# An antibody interface with a DUF1330 protein

The target is a DUF1330 domain-containing protein from Pseudomonadota, and the sequence shown may be just one domain of it. The site spans helices, strands and loops, including the N-terminus.

Target sequence: MALGDQEPVYMINLVRYRAEADYGGKAELAACTGREAYFQRYAPAFNQVAAGEDYSVFWVGNVRGVLVGTPDEAWDDIVIVRYSNFATLRRILENPAYEKNAALHRRAALADWKFIVTTQPDLPK

Starting antibody Fv: VH: QVQLVESGGGSVQPGRSLRLSCEASGFDFFFANMHWVRQPPGKGLEWVSSIEAIDGTTAYADSVKGRFTISRDNARNSLYLQMNSLRLEDTAFYYCAKMAGRDVFTGRDEDYWGQGTLVTVSS VL: QSVLTQPPSASGTPGQRVTISCSGSSSNIGRKGVYWYQQLPGTAPKLLIYRNSERFSGVPDRFSGSRSGTSASLAISGLRSEDEADYYCAAGDSSRRGKWVFGTGTKVTVL

Numbering is sequential along each chain, with no antibody scheme applied. At the start, heavy-chain Asp28, Phe30 and Phe31 meet the target helix carrying Phe86, Arg90, Leu93 and Glu94. Heavy-chain Ile54 and Asp55 lie against target Trp113, while heavy-chain Val104 and Phe105 flank target Phe86. Light-chain Arg31 and Arg97 form salt bridges with target Asp72 and Asp112, respectively.

Structures and outcomes here are all computed, so each verdict reflects a prediction and not an assay. Every trial is made on, and compared with, the current lead, which begins as the starting design.

## CDR-H1, CDR-H3 and the light-chain loops

Trial 1. What follows from heavy-chain Phe30Asn + Phe105Lys + light-chain Arg31Lys?

Prediction: The calculation sees little difference. Asn30 trades the ring's contact with target Leu93 and Glu94 for a hydrogen bond to Glu94. Lys105 keeps the backbone hydrogen bond to target Leu3, but leaves Phe86 and brings a like charge near Arg90. Lys31 preserves the salt bridge to target Asp72. Opposing effects may cancel.

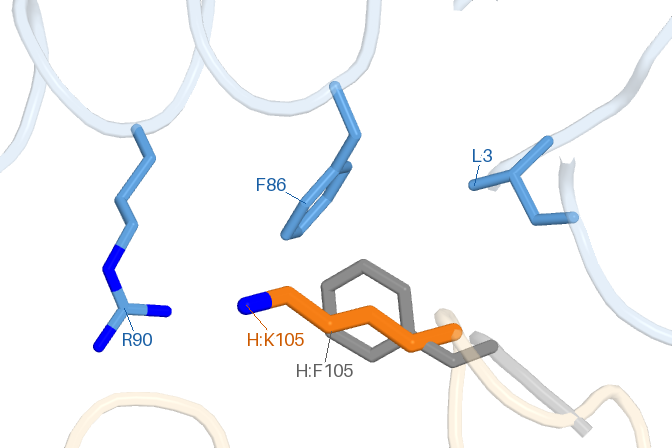
Heavy-chain Phe105Lys beside target Leu3, Phe86 and Arg90, with the old side chain gray, the new one orange and target residues blue. The close-ups each come from a single predicted structure, whose polar contacts are dashed; the discussion ignores those that don't recur across predictions.

Trial 2. How does light-chain Trp100Leu fare in CDR-L3?

Prediction: It is neutral. Neither side chain touches the target steadily, which probably explains the tolerance. Heavy-chain Thr106 gains a backbone hydrogen bond to target Ala2, with no evident benefit.

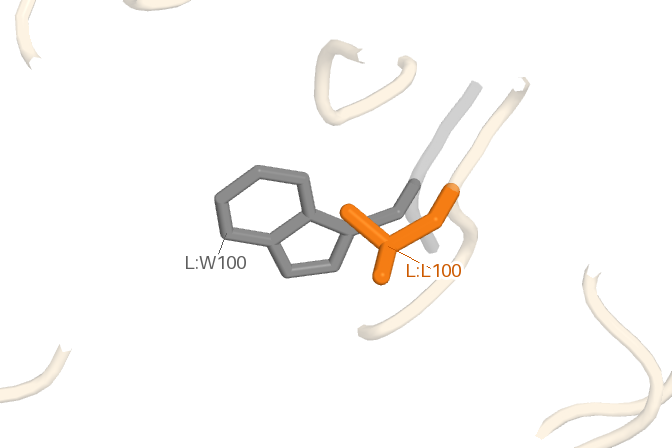
Light-chain Trp100Leu, with no target residue near enough to draw.

Trial 3. What about heavy-chain Phe30Leu + Val104Met + light-chain Arg97Tyr?

Prediction: There is no clear gain or loss. Leu30 touches target Glu94 but no longer Leu93. Met104 keeps target Phe86 and Val117, and takes over the backbone bond to Leu3 from heavy-chain Phe105. Tyr97 only grazes target Lys114, and both light-chain salt bridges disappear. Heavy-chain Asp55 leaves target Trp113 to pair with Arg106 and Arg107, near the like charge of Glu99. The contacts are rearranged without net advantage.

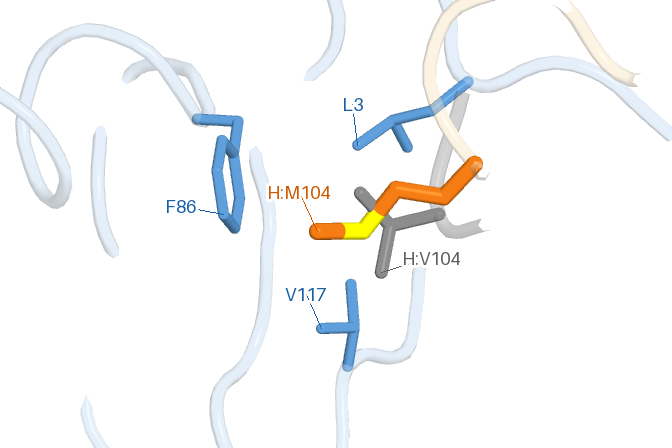
Heavy-chain Val104Met with target Leu3, Phe86 and Val117.

Trial 4. Does heavy-chain Phe30Arg make a difference on its own?

Prediction: The design stays about level. The ring rested on target Leu93 and Glu94, whereas arginine just brushes Glu94, forming no salt bridge despite their opposite charges. In this design the ring appears dispensable.

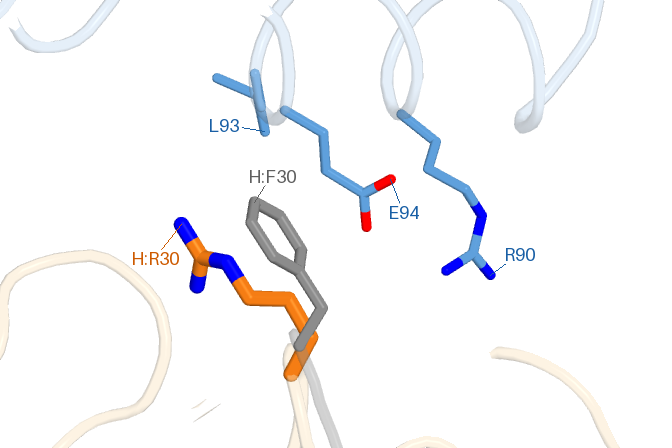
Heavy-chain Phe30Arg with target Arg90, Leu93 and Glu94.

## Around the target's N-terminus and Phe86

Trial 5. What happens with heavy-chain Gly107Arg in CDR-H3?

Prediction: It is disfavored by the calculation. Glycine makes only faint contact with target Met1, yet with arginine the antibody cannot be placed reliably. The loop may need glycine's small size or its freedom to adopt unusual backbone angles.

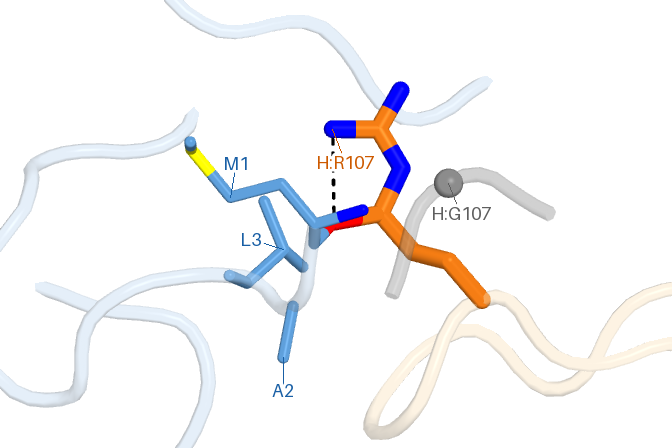
Heavy-chain Gly107Arg near target Met1, Ala2 and Leu3.

Trial 6. How does heavy-chain Phe105Tyr compare?

Prediction: It is a predicted gain, and Tyr105 enters the current lead. Both residues lie against target Phe86 and hydrogen-bond backbone to backbone with Leu3. Tyrosine's hydroxyl might suit a partly exposed position, but no new contact accounts for the gain.

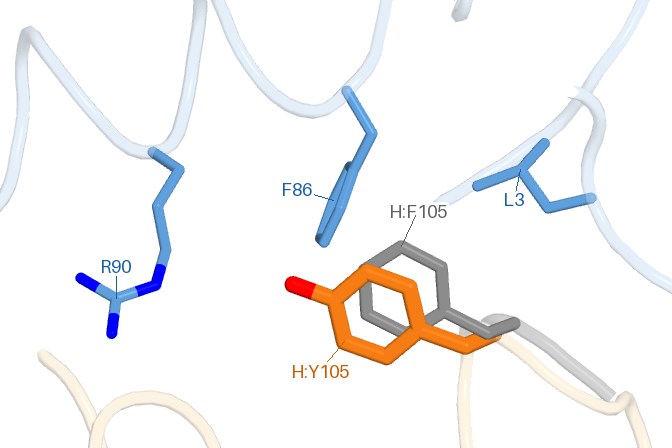
Heavy-chain Phe105Tyr with target Leu3, Phe86 and Arg90.

Trial 7. What does heavy-chain Gly107Ile do?

Prediction: A large predicted loss follows. In place of glycine's light touch on target Met1, there is no dependable binding arrangement to inspect. Since charged and hydrophobic replacements both fare poorly, bulk or backbone restriction seems a likelier cause than charge.

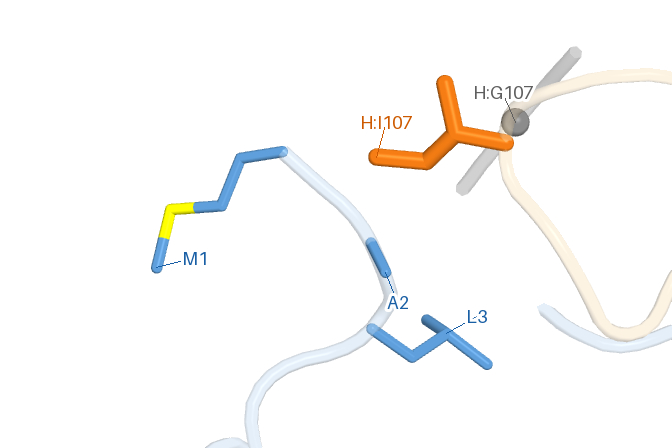
Heavy-chain Gly107Ile near target Met1, Ala2 and Leu3.

Trial 8. What is the effect of heavy-chain Phe31Ile in CDR-H1?

Prediction: The calculation favors it, and Ile31 is carried forward. Phenylalanine reached target Phe86, Arg90 and Leu93, while isoleucine keeps only Phe86. Heavy-chain Ile54 also loses contact with target Phe115. A smaller hydrophobic side chain may sit more easily against this helix, though the contacts alone do not explain the improvement.

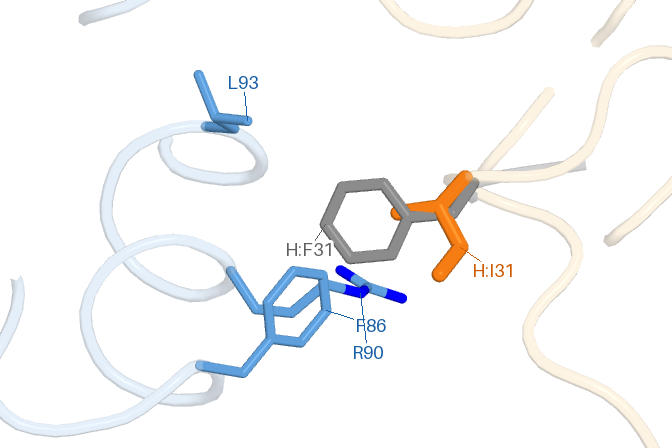
Heavy-chain Phe31Ile with target Phe86, Arg90 and Leu93.

Trial 9. With Ile31 present, what comes of heavy-chain Tyr105Phe?

Prediction: The reversal is a predicted loss, so Tyr105 stays. Phenylalanine retains the backbone bond to target Leu3 and the Phe86 contact, and even nestles against Leu3. Tyrosine is thus preferred with either residue at heavy-chain position 31, for reasons the contacts leave open.

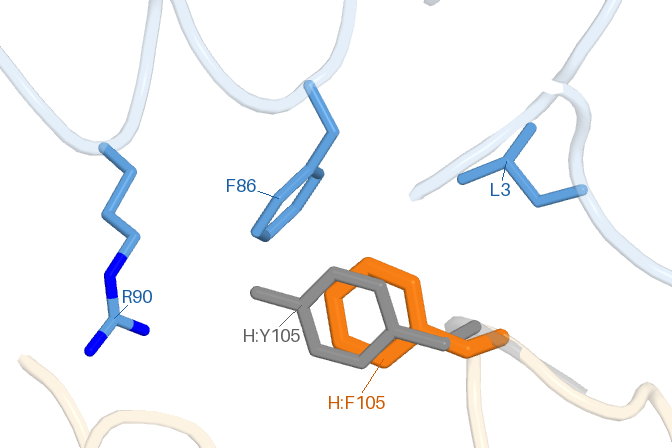
Heavy-chain Tyr105Phe with target Leu3, Phe86 and Arg90.

## The heavy-chain loops along the helices and strands

Trial 10. How does heavy-chain Asp55Leu fare in CDR-H2?

Prediction: It is strongly disfavored by the calculation. Aspartate lay against target Trp113, and leucine touches both Trp113 and Arg106. However, the antibody shifts on the target, and heavy-chain Ile54 loses its own Trp113 contact. The added hydrophobic contact may come at the expense of the overall fit.

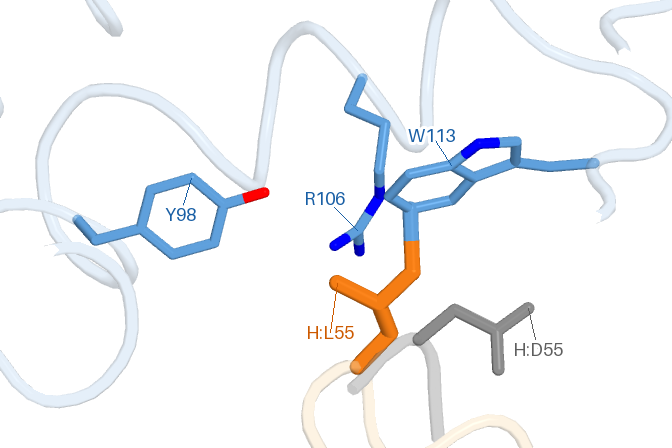
Heavy-chain Asp55Leu with target Tyr98, Arg106 and Trp113.

Trial 11. What follows from heavy-chain Phe30Lys?

Prediction: The predicted loss is large. Phe30 now spans target Arg90, Leu93 and Glu94, and with lysine the complex becomes too uncertain to describe. Arginine was tolerated here earlier, so positive charge alone is a weak explanation. The ring may matter more now that its heavy-chain neighbor is the smaller Ile31.

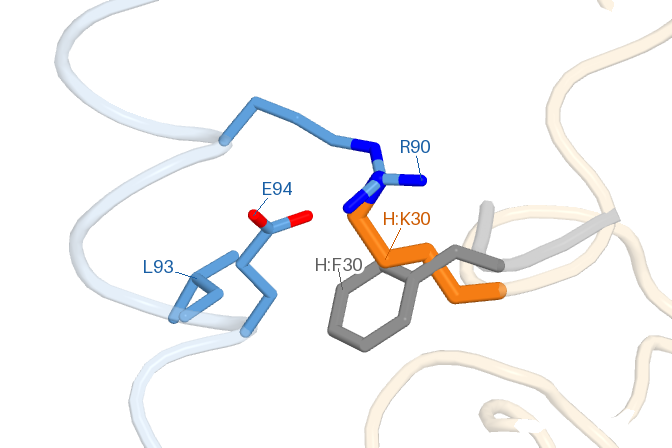
Heavy-chain Phe30Lys, laid onto the earlier design's pose, with target Arg90, Leu93 and Glu94.

Trial 12. What happens with heavy-chain Asp55Leu + Gly56Ser + Thr57Ile?

Prediction: The combination is favored by the calculation, and all three changes join the current lead. Where aspartate touched only target Trp113, Leu55 also meets Ala103, Arg106 and Arg107, with a backbone hydrogen bond to Arg107. Heavy-chain Ile54 leaves Trp113 and light-chain Arg97 settles against it. Light-chain Lys32 replaces Arg97 as the like charge near target Lys114.

Heavy-chain positions 56 and 57 make no steady target contact before or after. Yet Asp55Leu alone was strongly disfavored, so one or both neighbors probably shape the loop to seat the leucine.

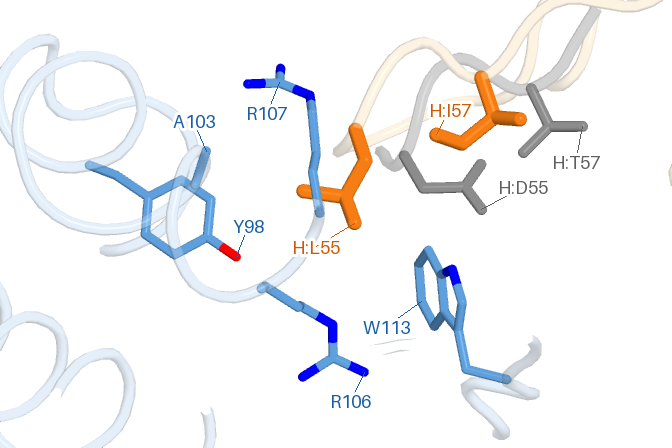
Heavy-chain Asp55Leu and Thr57Ile with target Tyr98, Ala103, Arg106, Arg107 and Trp113.

Trial 13. What about heavy-chain Ile31Ala + Val104Leu + Thr106Ile?

Prediction: The calculation disfavors this set heavily and yields no trustworthy placement. Beforehand, Ile31 and Val104 both touched target Phe86, Val104 also met Val117, and Thr106 skimmed Met1 and Ala2. Shrinking one Phe86 partner while enlarging another could spoil the fit, but no single change can be blamed.

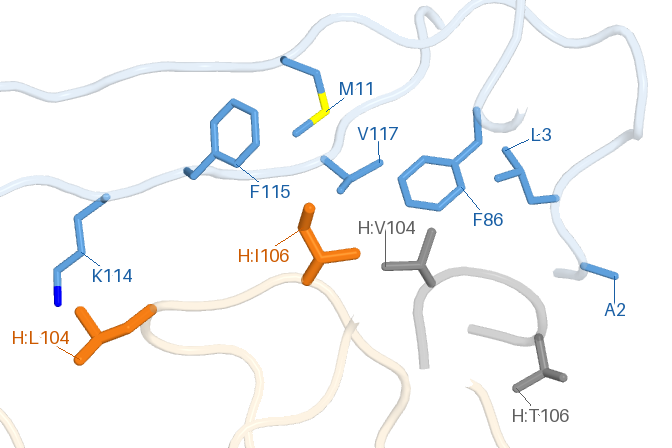
Heavy-chain Val104Leu and Thr106Ile, laid onto the earlier design's pose, with target residues including Ala2, Leu3, Phe86 and Val117.

## CDR-L1, CDR-H1 and CDR-H2

Trial 14. What does light-chain Arg31Ala do?

Prediction: The result is essentially unchanged, and the current lead keeps Arg31. Alanine gives up the salt bridge to target Asp72 and makes no lasting contact. That pair apparently contributes little, as is common when charges can interact with water instead.

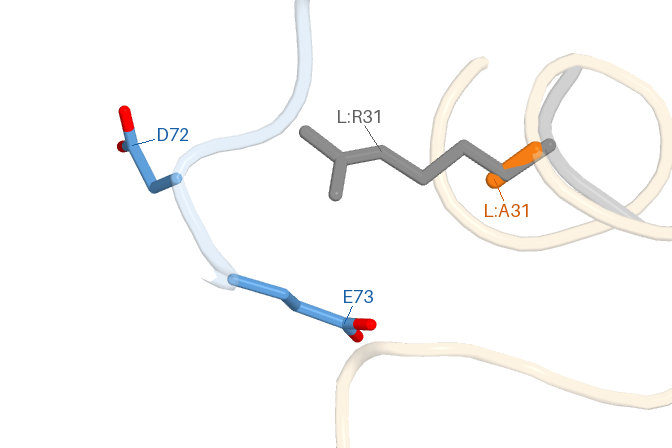
Light-chain Arg31Ala with target Asp72 and Glu73.

Trial 15. How does heavy-chain Ile31Val + Leu55Phe + Val104His compare?

Prediction: It brings a large predicted loss. The contacts of Ile31 and Val104 with target Phe86, and of Leu55 around target Trp113, give way to a complex too uncertain to interpret. Phenylalanine may crowd leucine's site, or histidine may be too polar beside target Phe86 and Val117, but the effects cannot be separated.

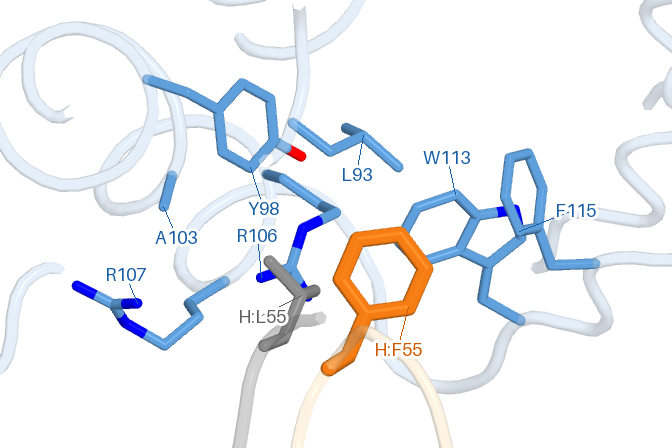
Heavy-chain Leu55Phe with target residues including Ala103, Arg106, Arg107 and Trp113.

Trial 16. What is the effect of heavy-chain Phe30Tyr?

Prediction: The change is strongly disfavored by the calculation. Tyrosine keeps the contacts with target Arg90, Leu93 and Glu94 and adds a hydrogen bond to the Leu93 backbone, while light-chain Arg97 loses its contact with target Trp113. Accommodating the hydroxyl may nudge the wider interface, although these differences hardly explain so large a loss.

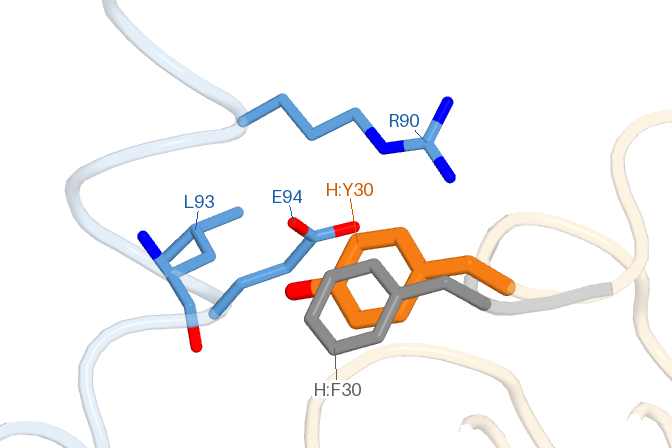
Heavy-chain Phe30Tyr with target Arg90, Leu93 and Glu94.

Trial 17. What comes of heavy-chain Leu55Gln?

Prediction: The outcome is a predicted loss. Glutamine keeps target Trp113 but drops Ala103, Arg106 and Arg107, backbone bond included. Heavy-chain Ile54 moves from target Leu93 to Trp113. Light-chain Arg31 loses its salt bridge, and light-chain Lys32 moves away from target Lys114. With this loop, leucine seems better suited than a polar amide to lie among the tryptophan ring and the arginines' carbon chains.

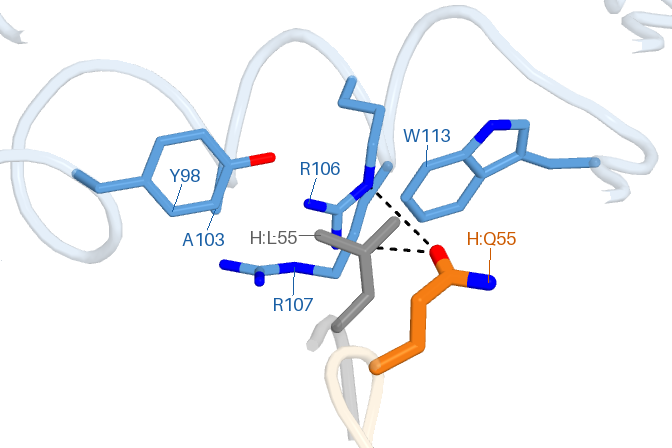
Heavy-chain Leu55Gln with target Tyr98, Ala103, Arg106, Arg107 and Trp113.

## The whole interface

The best design overall comes from trial 12 and carries heavy-chain Phe31Ile + Asp55Leu + Gly56Ser + Thr57Ile + Phe105Tyr. The calculation favors it over the start by a wide margin and models its interface with confidence.

Final design: VH: QVQLVESGGGSVQPGRSLRLSCEASGFDFFIANMHWVRQPPGKGLEWVSSIEAILSITAYADSVKGRFTISRDNARNSLYLQMNSLRLEDTAFYYCAKMAGRDVYTGRDEDYWGQGTLVTVSS VL: QSVLTQPPSASGTPGQRVTISCSGSSSNIGRKGVYWYQQLPGTAPKLLIYRNSERFSGVPDRFSGSRSGTSASLAISGLRSEDEADYYCAAGDSSRRGKWVFGTGTKVTVL

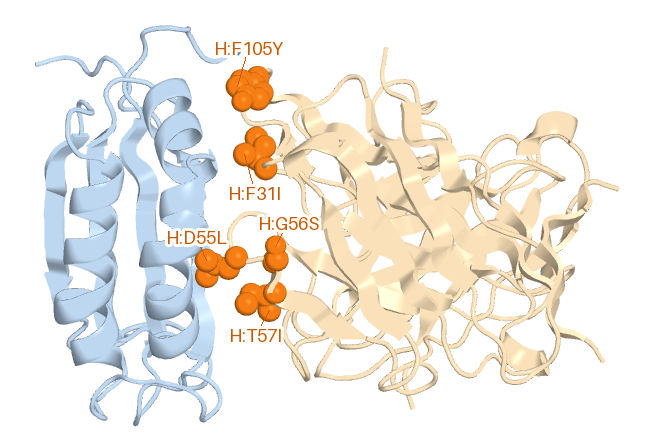
The final complex, with the target pale blue, the binder pale orange and side chains that differ from the start as orange spheres.

The predictions favor a largely hydrophobic heavy-chain surface. Around target Phe86, they prefer isoleucine at heavy-chain position 31 and tyrosine at 105, whose backbone bonds to target Leu3. Heavy-chain Val104 completes this patch, though it was never changed alone. Once Ile31 and Tyr105 are present, heavy-chain position 30 favors phenylalanine against target Arg90, Leu93 and Glu94. Among target Ala103, Arg106, Arg107 and Trp113, leucine is favored at heavy-chain position 55 when accompanied by Ser56 and Ile57.

Salt bridges persist from heavy-chain Asp28 to target Arg90 and from light-chain Arg97 to target Asp112, but their individual worth is untested. Light-chain Arg31 and Trp100 appear tolerant of change. In the heavy chain, the predictions advise against bulky replacements for Gly107, lysine or tyrosine at 30, glutamine at 55, and Leu55 without its altered neighbors.